Designing a minibinder against a Paraglaciecola acyl-CoA synthetase

This site on an acyl-CoA synthetase from Paraglaciecola poses a mixed chemical problem. Its helices and loops present aromatic and aliphatic side chains alongside histidines and exposed backbone. A binder, here a helical protein of 66 residues, must cover greasy surface while compensating any polar groups it cuts off from water. All structures and binding effects below come from computation, not from laboratory measurement.

The target sequence, possibly one domain of the enzyme: MTEFVHHAEILAVDKQQNSLDLQLLVPENLYYFQGHFPAAPVLPGVVLTHWVFEYITQYFGKSALEFQGLSALKFQIIIRPGYLLNLKLTQVNETKYSFSFSSAHGQHASGKVLFE

The starting binder: QGLSEEEAREYAKEQLIGPDAFEALKEQVSGDSPESKATIAMLETFVEMVENNEDVDFGFYEELQQ

A model of the two together, with the target as the first chain:
Amino acid sequence: MTEFVHHAEILAVDKQQNSLDLQLLVPENLYYFQGHFPAAPVLPGVVLTHWVFEYITQYFGKSALEFQGLSALKFQIIIRPGYLLNLKLTQVNETKYSFSFSSAHGQHASGKVLFE
Amino acid sequence: QGLSEEEAREYAKEQLIGPDAFEALKEQVSGDSPESKATIAMLETFVEMVENNEDVDFGFYEELQQ
Repeated sequence: MTEFVHHAEILAVDKQQNSLDLQLLVPENLYYFQGHFPAAPVLPGVVLTHWVFEYITQYFGKSALEFQGLSALKFQIIIRPGYLLNLKLTQVNETKYSFSFSSAHGQHASGKVLFE
Repeated sequence: QGLSEEEAREYAKEQLIGPDAFEALKEQVSGDSPESKATIAMLETFVEMVENNEDVDFGFYEELQQ
């Protein structure tokens, strides 16, 4: 019936030299909701982190080969199907990016990604 | 009410890791390229940090303790 998708739907993009603001819709048919507690699906943090990594490589031109680490990870509010998220990515310096996911429900997740 | 602190922490780790999602992501990015291997290493870094409580804050598991 419903086809499954692997990514959030990007509704708006605002890319500046050192920042990226994305408005994302978490689709009801996201693949990664399957196999979880069906009555209370939760978007896994590993999926969020992978999306951030992909966005950094895509929008800031970083290579996956330059990855050095993750730090200061916080997961504060569960993300559910249908949520409308704001993702802010900031290039803090040449090697450090910060990310923050928020919505009408509050601050969901944040952290830092380190590159060479 | 219902879960001990240890059970709530383990439940939160399972939610953050999402073992099925983690395996699916690795399969999706798998390949012999250095880029694929580096992406998998990033995913493994995340899981390791969560498993070891290293520089990760699980604020949402507070909902399981109330």

Each design makes two substitutions in the binder and is compared with the baseline, the best design so far. Residues belong to the binder unless marked as the target's.

What is the expected effect on binding of Ala21 to Gly with Glu63 to Asp?

Prediction: Weaker binding, so the baseline stays. Ala21, in the second helix, rests against target Tyr32 and Pro44, whereas glycine keeps no steady contact. Losing that methyl group may cost both packing and helix stability, despite new contacts nearby with target His36 and Tyr32. Position 63 only grazes the target with either side chain.

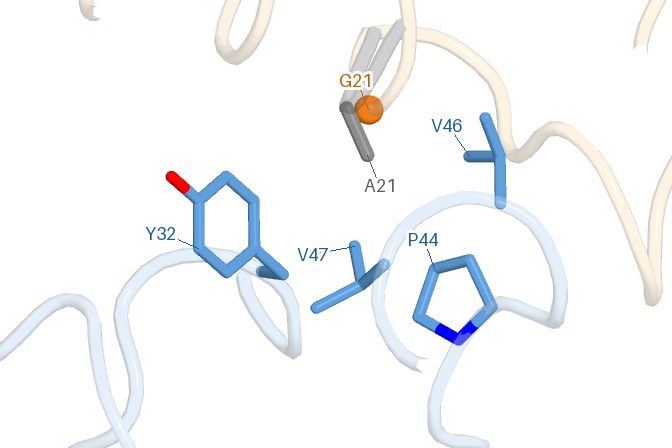
Ala21 to Gly near target Tyr32, Pro44, Val46 and Val47, with the old side chain gray, the new one orange and target residues blue. Each close-up shows one of several predicted models, with close polar atoms joined by dashes; the description keeps to bonds found in a majority of the models.

Which binds more tightly, the baseline or a design with Gln28 to Glu and Asp57 to Glu?

Prediction: Neither; they look equivalent, and the baseline stays. Glu28, in the second helix, keeps glutamine's hydrogen bond to target Tyr32 and adds one to target His6, without evident net benefit. Loop residue 57 bonds to target Leu73 and Phe75 backbone to backbone, which glutamate does just as aspartate did.

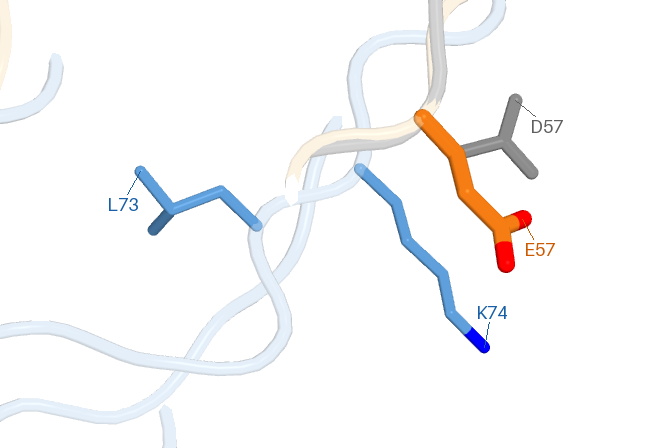
Asp57 to Glu beside target Leu73 and Lys74.

What might Ala24 to Gly and Asp57 to Asn do to binding strength?

Prediction: Probably weaken it, so neither is kept. The contacts do not explain this: position 24 still just brushes target Tyr31 and Tyr32, and Asn57 retains the backbone bonds. Glycine may loosen the second helix, or losing the negative charge beside target Lys74 may matter.

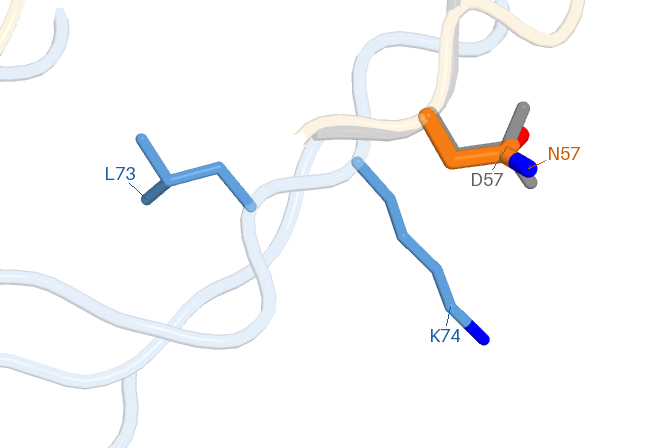
Asp57 to Asn beside target Leu73 and Lys74.

Would one anticipate poorer binding from Tyr11 to Lys with Glu62 to Lys?

Prediction: No, better binding is anticipated, and this design becomes the baseline. Lys11, in the first helix, lies against target Phe37 as tyrosine did, which lysine's long hydrocarbon stem allows. Position 62, in the fourth helix, has no steady target contact before or after, but neighboring Glu63 gains a hydrogen bond to the backbone of target Ile78. That bond or the added positive charge may help; neither lysine can be credited alone.

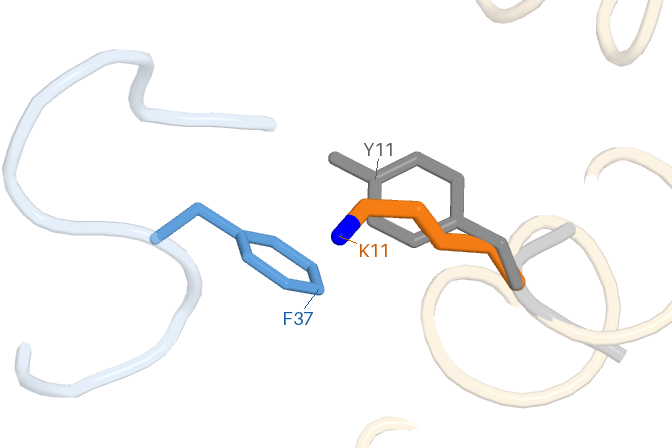
Tyr11 to Lys beside target Phe37.

How are Leu16 to Phe and Gly59 to Tyr expected to affect binding?

Prediction: They should diminish it greatly, and both are dropped. Leu16, in the first helix, touches target Phe75 and makes backbone hydrogen bonds to target Gly45 and Val46; phenylalanine loses the Val46 bond. Tyr59 keeps glycine's backbone bond to target Phe75 and reaches target Gln76, but Phe60 loses its own bond to that phenylalanine. The added bulk plausibly disturbs closely fitted backbones.

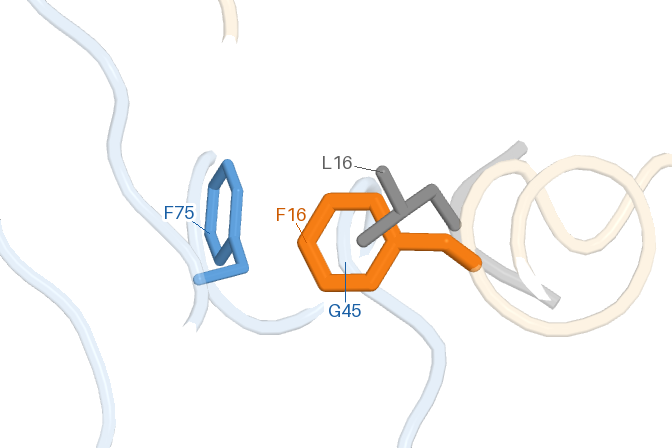
Leu16 to Phe beside target Gly45 and Phe75.

Between the baseline and a design with Glu14 to Gln and Phe46 to Leu, which is the tighter binder?

Prediction: The baseline, which stays. Phe46, in the third helix, fills a largely hydrophobic hollow formed by target Gly45, Val46, Thr49, Leu70, Leu73 and Phe75. Leucine no longer reaches the glycine, Leu73 or Phe75 there, suggesting an underfilled pocket. Position 14 only skims target His36 and Phe37 either way.

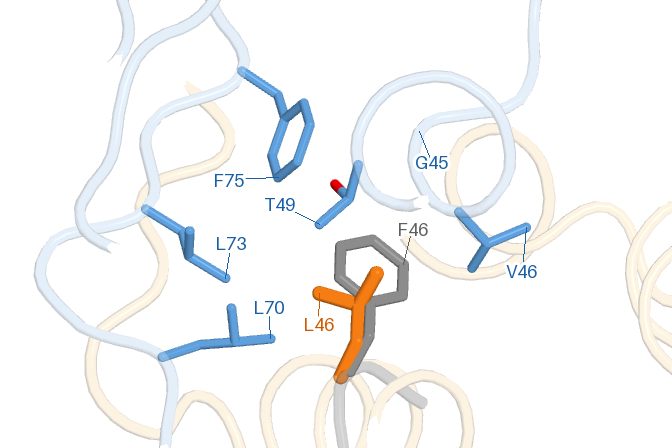
Phe46 to Leu among target Gly45, Val46, Thr49, Leu70, Leu73 and Phe75.

What, if anything, should Gln15 to Ile and Gln28 to Glu do to binding?

Prediction: Probably strengthen it, and both enter the baseline. Ile15, in the first helix, preserves the backbone hydrogen bond to target His36 and shifts its packing from target His36 and Phe37 to Phe37 and Val42, good partners for a branched hydrocarbon. Glu28 hydrogen bonds to target His6 and Tyr32. Since Glu28 brought no gain in its earlier pairing, isoleucine is the likelier contributor, though it is not tested alone.

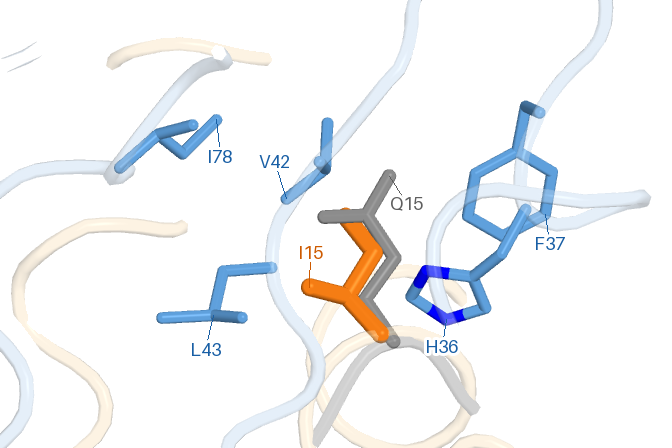
Gln15 to Ile near target His36, Phe37, Val42, Leu43 and Ile78.

Is a design with Leu16 to Ala and Asp57 to Glu likely to bind less well than the baseline?

Prediction: Yes, weaker binding is anticipated, and the baseline stands. Ala16 keeps the backbone bonds but is too short to reach target Phe75, which Phe58 now touches. Glu57 preserves aspartate's contacts and was tolerated before, so the missing leucine side chain is the likelier cause.

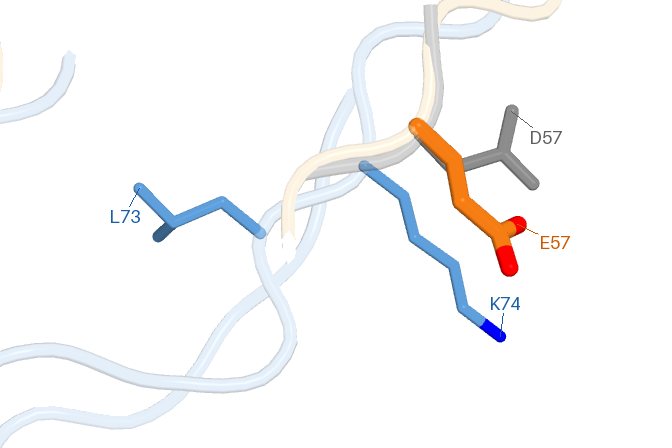
Asp57 to Glu beside target Leu73 and Lys74.

What effect on binding is expected from Leu16 to Ala with Glu63 to Leu?

Prediction: Diminished binding, so neither is adopted. Ala16 again gives up target Phe75. In the baseline, Glu63 lies along target Ile77 and Ile78 and hydrogen bonds to the latter's backbone. Leucine's side chain cannot make that bond and finds no steady contact, greasy though these neighbors are. Either loss could contribute.

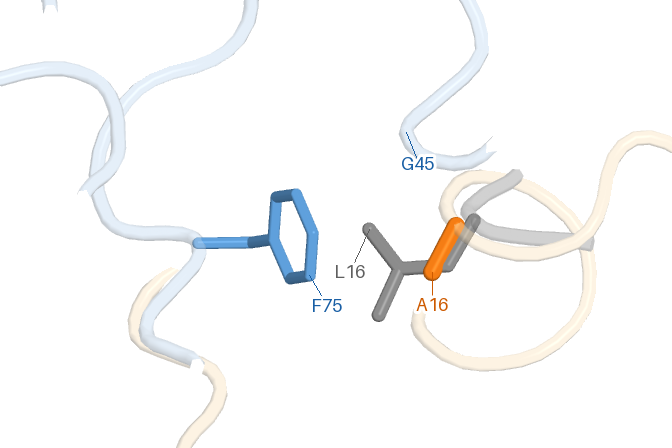
Leu16 to Ala beside target Gly45 and Phe75.

Which holds the target more tightly, the baseline or a design with Asp20 to Lys and Asp57 to Glu?

Prediction: They look equivalent, so the baseline is retained. Asp20, in the second helix, has no steady target contact, and lysine merely brushes target Gly35, which may be why a charge reversal passes unnoticed. Glu57 again reproduces aspartate's contacts.

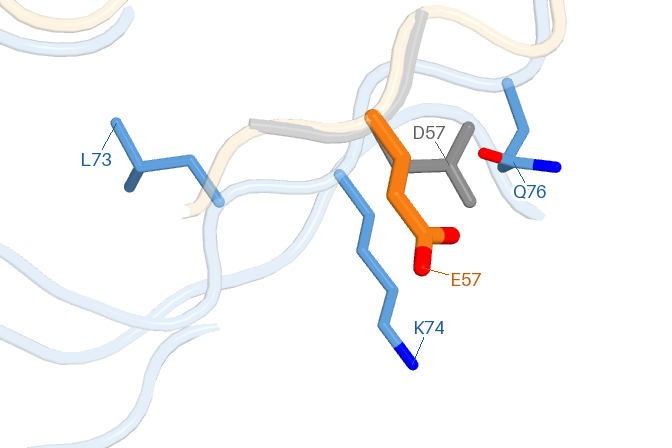
Asp57 to Glu near target Leu73, Lys74 and Gln76.

What would Phe46 to Leu and Asp57 to Gln do to the strength of binding?

Prediction: Probably reduce it, and both are set aside. Leu46 again falls short of target Gly45, Leu73 and Phe75, and Phe22 also loses target Val46. Gln57 keeps the backbone bonds but gives up the charge. The same loss with a different companion substitution strengthens the case for a large ring at 46.

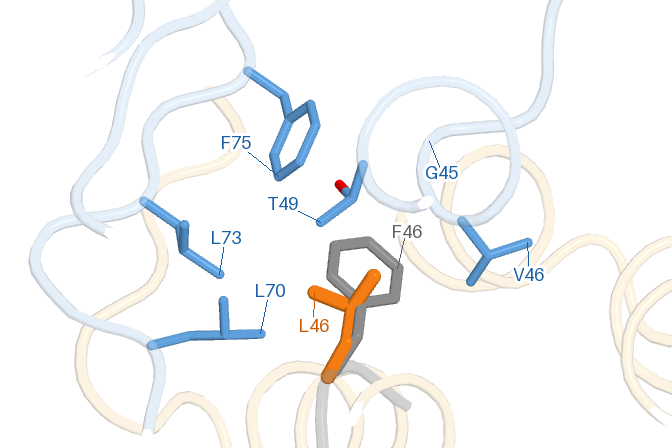
Phe46 to Leu among target Gly45, Val46, Thr49, Leu70, Leu73 and Phe75.

Should one anticipate weaker binding from Met42 to Trp with Leu43 to Thr?

Prediction: Yes, far weaker, and the baseline stays. In the third helix, flexible Met42 fits against target His50, Phe53 and Phe67. Tryptophan additionally reaches target Thr49 and Leu70, but its rigid rings may crowd the site. Threonine almost loses Leu43's contact with target His50 and is less suited to a helix. Touching more of the target need not mean fitting it better.

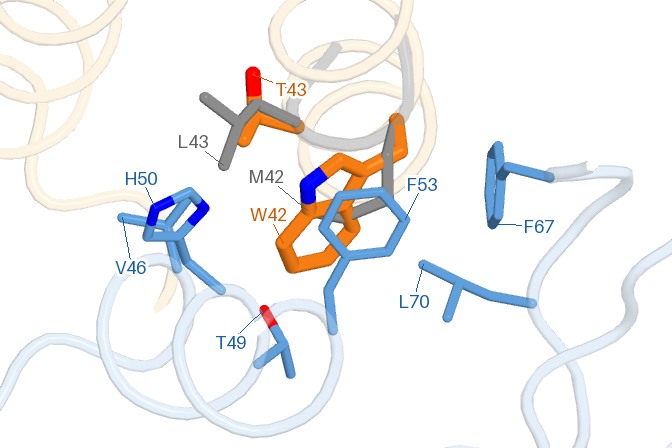
Met42 to Trp and Leu43 to Thr among target Val46, Thr49, His50, Phe53, Phe67 and Leu70.

What is the expected effect of Ile15 to Gln with Glu63 to Ala?

Prediction: Binding diminishes, so the baseline holds. Restoring Gln15 keeps the backbone bond to target His36 and the contact with target Phe37, but gives up target Val42. Ala63 loses glutamate's packing and hydrogen bond around target Ile78. Both original side chains may be useful, but their shares cannot be separated.

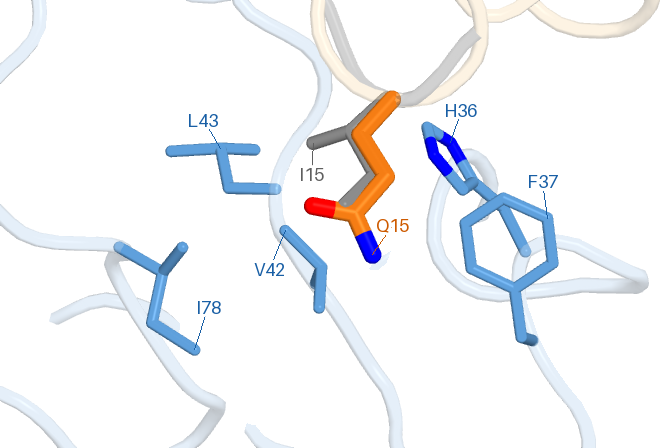
Ile15 to Gln near target His36, Phe37, Val42, Leu43 and Ile78.

Does the baseline or a design with Ile17 to Tyr and Glu63 to Phe bind more tightly?

Prediction: The baseline does, and it stays. Position 17, in the first helix, hardly meets target Val46 with either side chain. Phe63 only grazes target Ile78 and Arg80 and lacks glutamate's hydrogen bond, again suggesting that hydrophobic bulk is no replacement for an acceptor here.

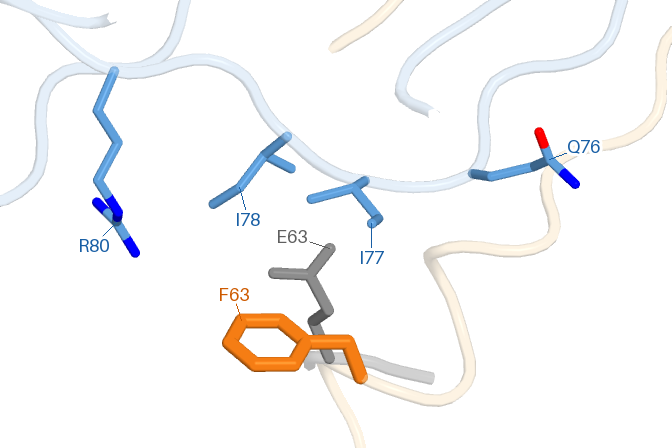
Glu63 to Phe near target Gln76, Ile77, Ile78 and Arg80.

How might Ala38 to Val and Asp55 to Leu alter binding?

Prediction: They probably weaken it and are not carried forward. Ala38, in the third helix, sits against target Ala64 and Leu65; bulkier valine trades the alanine for target Phe67, while Pro34 and Thr45 lose their contacts. Loop residue Asp55 hydrogen bonds to the backbones of target Ala72 and Leu73. Leucine loses both bonds, and Val56 takes over the one to target Leu73, suggesting that the loop has slipped.

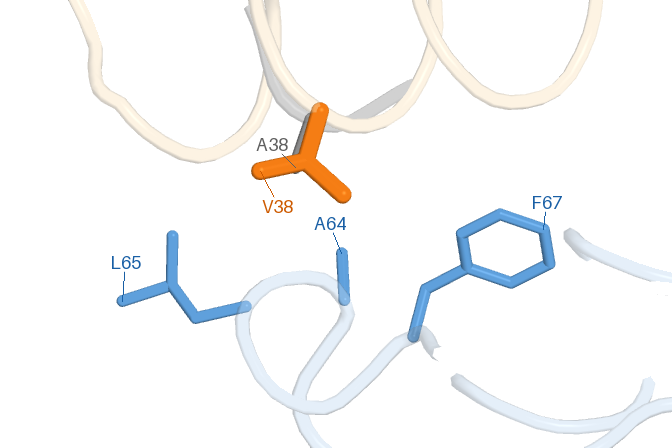
Ala38 to Val near target Ala64, Leu65 and Phe67.

Would Asp57 to Phe with Phe60 to Glu be expected to bind less well?

Prediction: Yes, weaker binding is anticipated, and the baseline remains. Phe57 keeps the backbone bonds, though not the charge. Phe60, in the fourth helix, covers target Phe75, Gln76, Ile77 and Ile78, whereas glutamate only skims the glutamine. Tyr61 and Leu64 move onto this patch, but apparently do not make up for the changes.

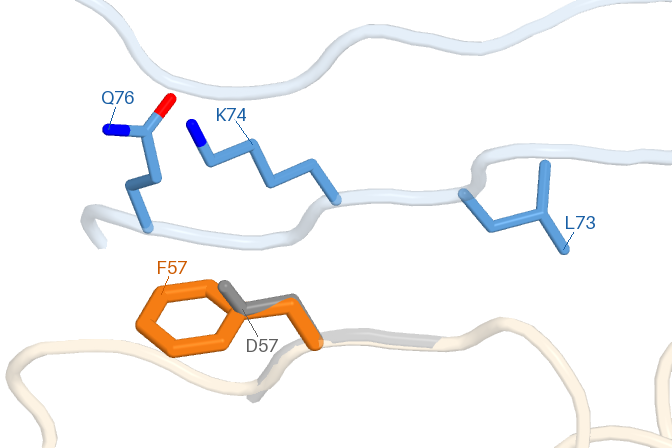
Asp57 to Phe near target Leu73, Lys74 and Gln76.

What effect should Leu43 to His and Phe60 to Asn have on binding?

Prediction: A large loss, so both are discarded. His43 adds a hydrogen bond to target His50, but Met42 loses contact with that residue. Asn60 keeps none of phenylalanine's packing and bonds to the backbone of target Gln76 instead of Phe75, while Gly59 also loses its backbone bond. Tyr61 moves in again. Polar groups seem poor replacements here, though either substitution could dominate.

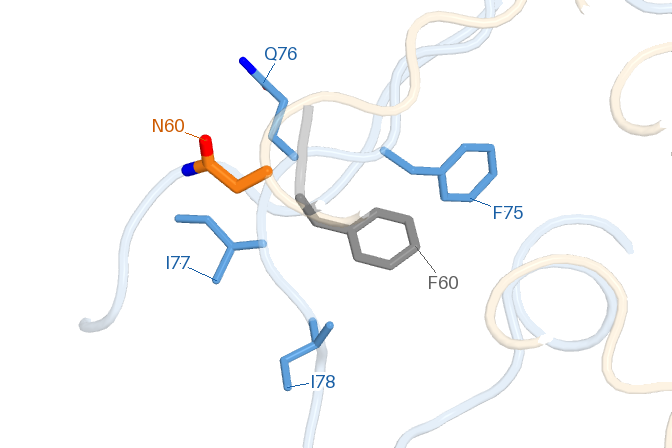
Phe60 to Asn near target Phe75, Gln76, Ile77 and Ile78.

The best design overall carries Tyr11 to Lys, Gln15 to Ile, Gln28 to Glu and Glu62 to Lys. It is predicted to bind far better than the starting binder, with a confidently modelled interface.

Its sequence: QGLSEEEAREKAKEILIGPDAFEALKEEVSGDSPESKATIAMLETFVEMVENNEDVDFGFYKELQQ

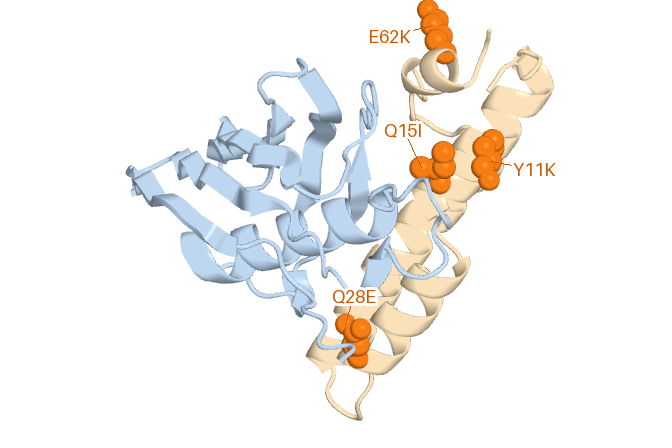
The whole final complex, with the target pale blue, the binder pale orange and side chains that differ from the start as orange spheres.

Bearing in mind that every substitution comes in a pair, the predictions favor a closely fitted hydrophobic center: Phe46 in the hollow by target Leu73 and Phe75, Leu16 against that same phenylalanine, Met42 and Leu43 at target His50, and Phe60 over target Phe75 to Ile78. Around it they favor Ile15 by target Phe37 and Val42, and small side chains at Ala21 and Ala38.

They also favor preserving the backbone hydrogen bonds from positions 15, 16, 55, 57, 59 and 60, with aspartate at 55, either acid at 57, glycine at 59 and glutamate at 63 to meet the backbone of target Ile78. The lysines at 11 and 62 are favored as a pair, while position 20 appears tolerant and 28 accepts glutamine or glutamate. The predictions argue against new glycines in the second helix, smaller side chains at 16 or 46, bulky rings at 16, 42 or 59, polar residues at 43 or 60, and hydrophobic replacements for the acids at 55 and 63.